User: The target is VapC, a bacterial endonuclease that cleaves initiator tRNA, and the binder is a nanobody.

Target: MQRYLLDTNAIIYLIGGRLAGPLPAGRYSFSVISEIELLSFPGLSAEDDQKITELLALLDRVELTQAVRFEAITLRKQKRFKLPDAIIAASAINRNATLFTNDQAFYVTSGLTVQPLKLISPS

Starting nanobody: QVQLQESGGGLVQAGGSLRLSCAASGTLSYILMRGWYRQAPGKEREFVAAIYSGGVISYADSVKGRFTISRDNAKNTVYLQMNSLKPEDTAVYYCAVAFIRRDSGEILSYWGQGTQVTVSS

Where is the site?

Reply: It covers the target's loop from G17 to A25, the strand from G26 to Y28, and nearby helical residues such as L14 and L58. Numbering is sequential along each chain, not by an antibody scheme. All structures and binding effects here are computed, not measured.

User: Call the best design so far the template. What does the nanobody swap M33Q do?

Reply: M33 in CDR1 rests against target P22. Predicted affinity rises, and this variant becomes the template. Glutamine keeps that contact, reaches target L14 and hydrogen-bonds to the backbone of G21 and L23. Its amide probably satisfies the loop's exposed polar groups.

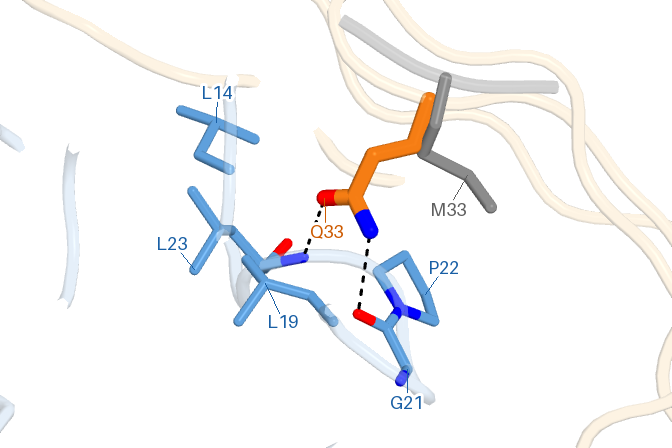
M33Q beside target L14 and G21 to L23, with the old side chain gray, the new one orange and target residues blue. Dashes in these pictures mark polar contacts in a single prediction; some don't hold up in repeat predictions, and the text doesn't count them.

User: What about S109R?

Reply: S109 in CDR3 hydrogen-bonds to the target's L23 backbone and touches P24 and A25. The swap is expected to hurt badly. No reliable pose emerges, so contacts cannot explain why.

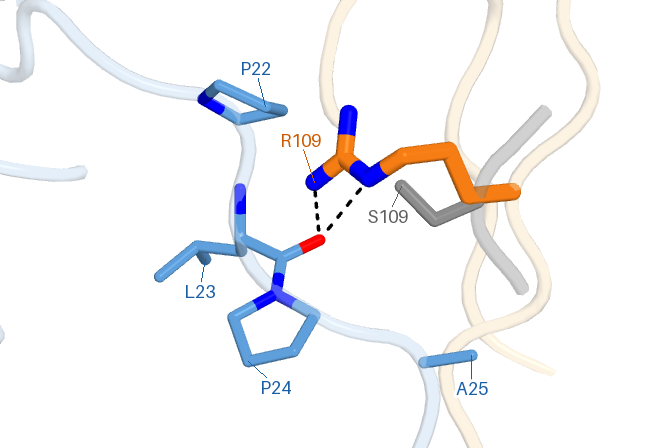
S109R near target P22 to A25.

User: And Q33D/Y52Q?

Reply: Q33 bonds to the target loop, while Y52 in CDR2 touches target G17 and bonds to the L19 backbone. Predicted affinity falls. Aspartate only grazes P22, and glutamine keeps just the G17 contact. The lost hydrogen bonds may be responsible, but neither swap can be blamed alone.

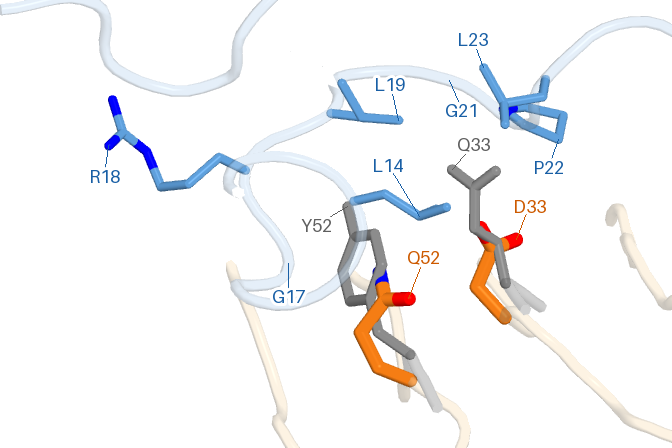
Q33D/Y52Q along target G17, L19 and G21 to L23.

User: How does S109V fare?

Reply: It removes the hydroxyl bonded to target L23, and is expected to hurt. Valine touches target P22 instead, and binder Q33 loses both backbone bonds, suggesting that the branched side chain disturbs the loop's seating.

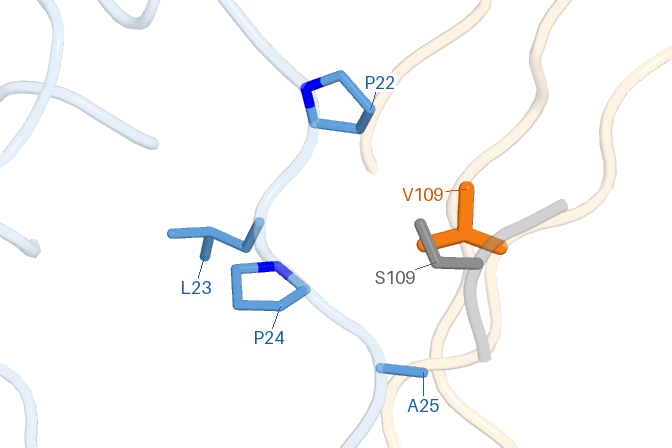
S109V beside target P22 to A25.

User: What happens with I107S?

Reply: I107 in CDR3 pairs backbone to backbone with target G26 and leans on Y28. Predicted affinity falls sharply. Serine keeps both contacts, though binder S109 loses target P24 and A25. A small polar group probably buries this surface poorly.

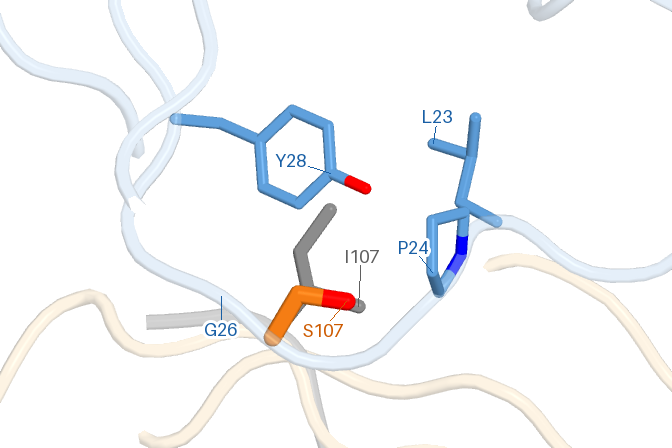
I107S near target G26 and Y28.

User: And I107V?

Reply: This shortens the same isoleucine against target G26 and Y28. It is expected to help, and joins M33Q in the template. Both contacts persist, and binder A98 now meets target P22. Valine may preserve nonpolar contact while letting its neighbors settle closer.

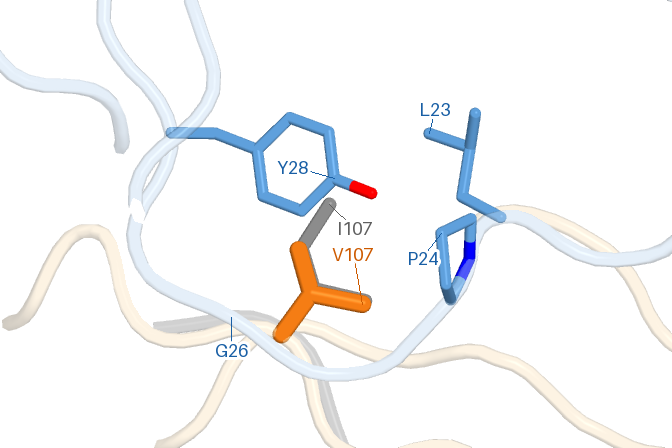
I107V near target G26 and Y28.

User: What does Y30N/S109R do?

Reply: Y30 in CDR1 touches target L58, and S109 bonds to target L23. Predicted affinity holds steady, so the template stays. Asparagine still reaches L58, while arginine gives up the bond and lies along target P22, P24 and A25, perhaps an even trade.

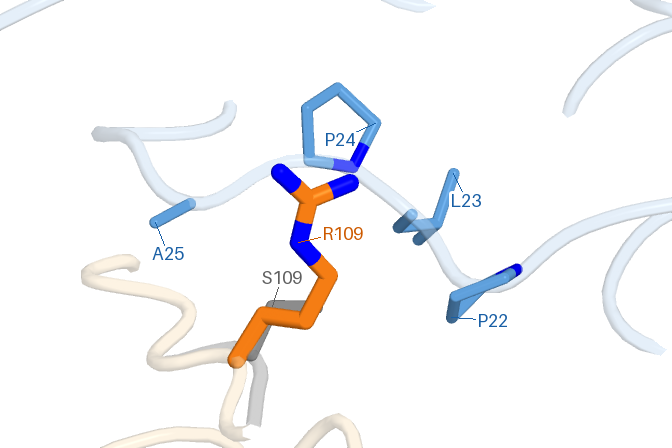
S109R alongside target P22 to A25.

User: How about S104M/G105H?

Reply: In CDR3, S104 grazes target L58, and G105 makes backbone bonds with target Y28 and L58. Little change in affinity is predicted, and neither swap is kept. M104's backbone bonds to target R27. H105 touches target R27, L59 and D60, and bonds to the backbones of Y28, L58 and L59. Extra contacts need not mean a better design.

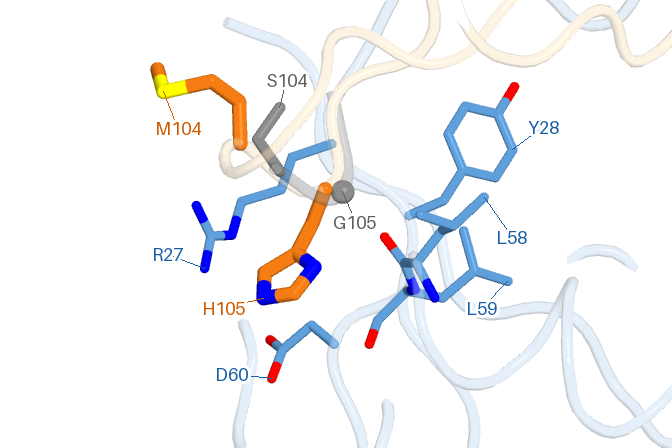
S104M/G105H among target R27, Y28 and L58 to D60.

User: What about S109R alone on this template?

Reply: Serine again starts bonded to target L23. Predicted affinity is essentially unchanged, so serine stays. Arginine covers target P22, P24 and A25, while binder Q33 and Y37 gain backbone bonds to target L19 and A20, possibly compensating. The earlier S109R variant differs only in having I107, so tolerance may depend on context, though that variant's pose is uncertain.

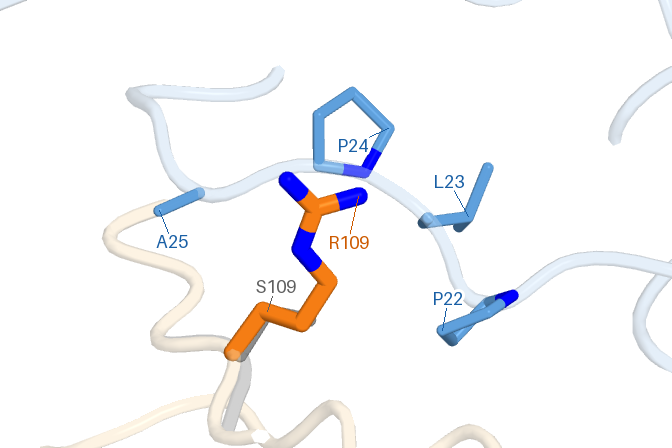
S109R against target P22 to A25.

User: And Q33Y?

Reply: Q33 touches target L14 and P22 and bonds to G21 and L23. Predicted affinity falls steeply. Tyrosine retains only the L23 bond, and binder A98 and S109 lose loop contacts. The ring is probably too bulky here.

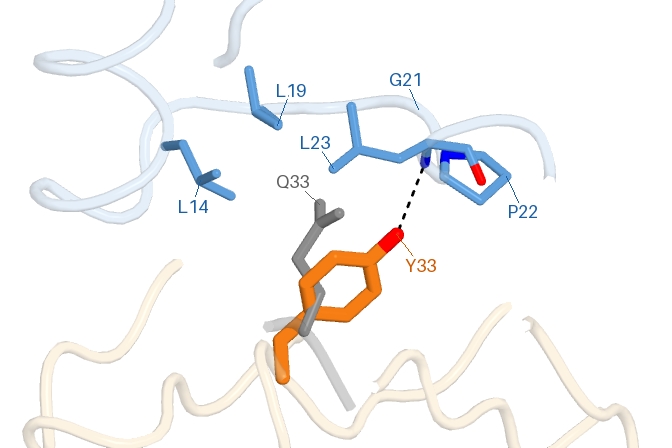
Q33Y beside target L14 and G21 to L23.

User: What comes of Y30K/I100W?

Reply: Y30 and CDR3's I100 both touch target L58. The pair is expected to be neutral and is not kept. Both replacements still meet L58, and tryptophan adds target L55 and L59. Binder Q33 loses target L14 and binder A98 loses target P22, which may offset that gain.

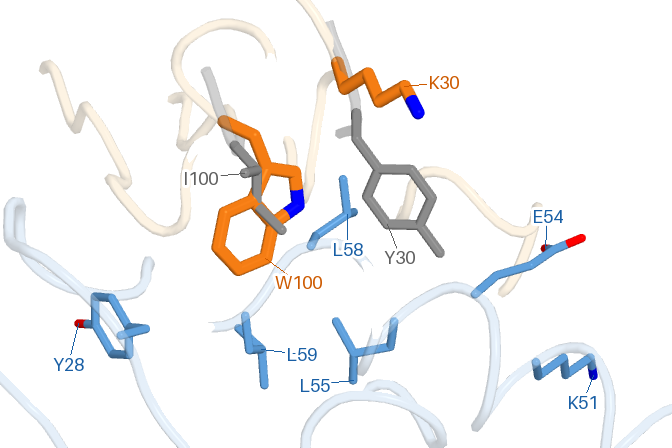
Y30K/I100W near target L55, L58 and L59.

User: What does G54P do?

Reply: G54 in CDR2 lies just within reach of target K51. Predicted affinity hardly moves, and glycine stays. Proline rests against K51, probably too peripheral a contact to matter.

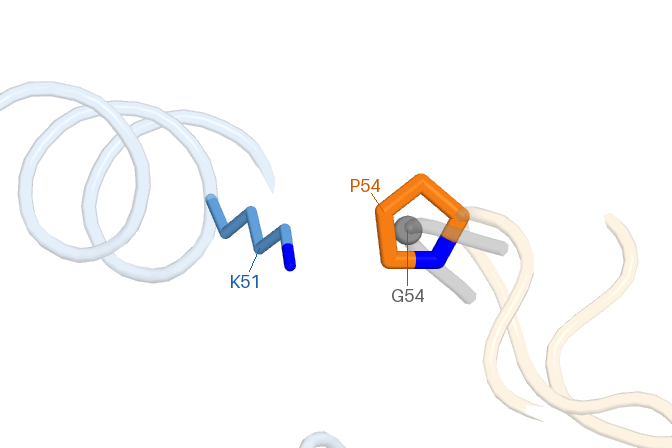
G54P beside target K51.

User: And A98Q?

Reply: A98 in CDR3 sits against target P22. This swap is expected to hurt greatly. Glutamine keeps P22, reaches target L23 and bonds to its backbone, but binder Q33 loses both backbone bonds and its contact with target L14. The glutamines likely compete for the same space.

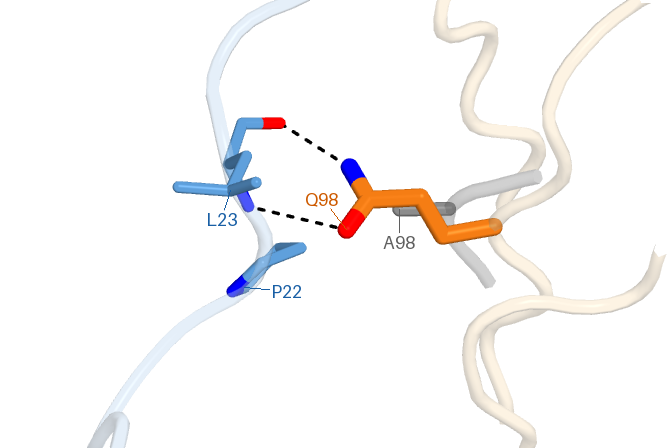
A98Q beside target P22 and L23.

User: How does G105L fare?

Reply: G105 makes backbone bonds with target Y28 and L58. Predicted affinity stays level, leaving the template as it is. Leucine loses both bonds but leans on L58, so nonpolar contact may compensate.

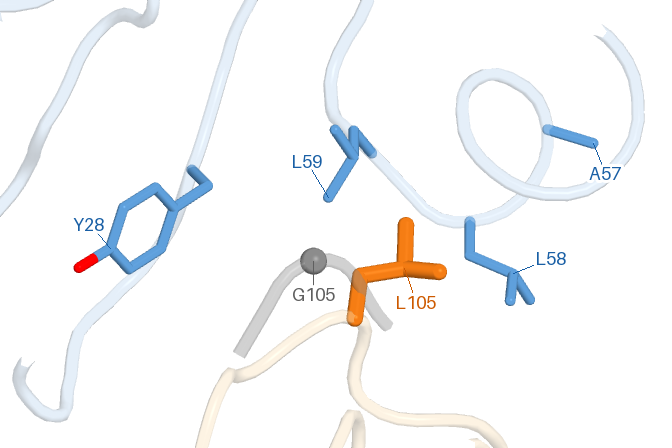
G105L near target Y28 and L58.

User: What about I100V/S104P?

Reply: I100 contacts target L58, which S104 only brushes. Predicted affinity rises, and both swaps enter the template. Valine keeps L58, and proline skims target R27 and L58 to D60. Binder Y52 replaces binder L32 against target L14, while binder A98 loses target P22. Proline might stiffen CDR3 usefully, but the contacts offer no clear explanation, and neither swap is isolated.

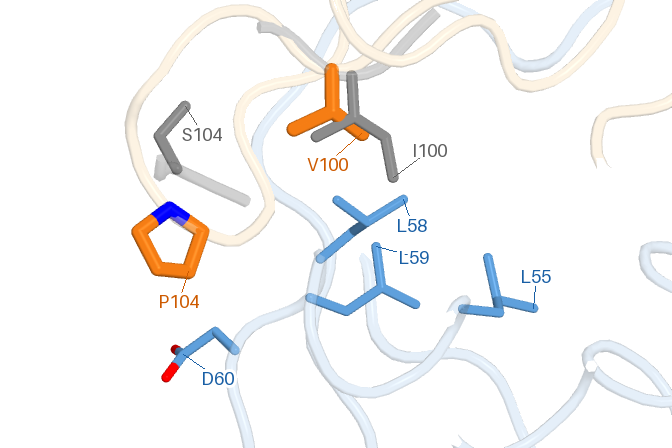
I100V/S104P near target L55 and L58 to D60.

User: And D103G/V107I?

Reply: D103 in CDR3 grazes target R27, while V107 pairs with target G26 and touches Y28. No appreciable change in affinity is predicted, so the template stands. Glycine brushes target L58, isoleucine keeps valine's contacts, and binder P104 settles against target D60. Since valine is favored in the earlier comparison, opposing effects could be cancelling.

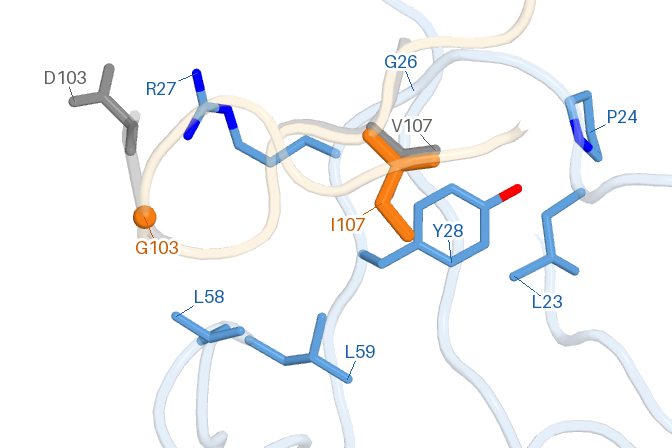
D103G/V107I around target G26 to Y28 and L58.

User: Which design is best overall?

Reply: It carries M33Q/I100V/S104P/I107V, with a confidently modelled interface and predicted affinity far above the start.

Final nanobody: QVQLQESGGGLVQAGGSLRLSCAASGTLSYILQRGWYRQAPGKEREFVAAIYSGGVISYADSVKGRFTISRDNAKNTVYLQMNSLKPEDTAVYYCAVAFVRRDPGEVLSYWGQGTQVTVSS

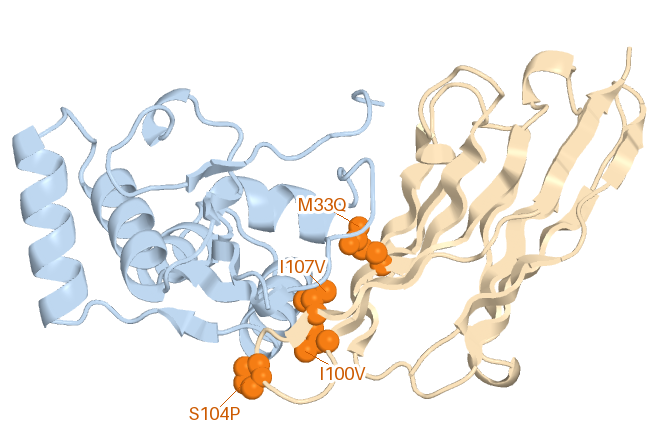
The final complex, with the target pale blue, the binder pale orange and the M33Q/I100V/S104P/I107V side chains as orange spheres.

User: What does this target want from a binder?

Reply: The predictions favor hydrogen bonds to the target's exposed backbone, surrounded by compact nonpolar contacts. On the binder, that means glutamine at 33 for target G21 and L23, serine at 109 for L23, and valine at 107 against G26 and Y28, with isoleucine also workable. Binder V100 and P104 are favored as a pair near target L58.

Binder Y37 and W111 flank target P22, F47 meets target A20 and I120, and Y52 and S58 bond to the target loop's backbone, though no variant tests these individually. Binder positions 30, 54 and 105 appear tolerant, with no predicted gain from the swaps tried.

The predictions disfavor crowding the target loop with Q33Y or A98Q, removing its hydrogen bonds with S109V or Q33D/Y52Q, and placing a small polar residue at 107. Arginine at 109 is at best neutral.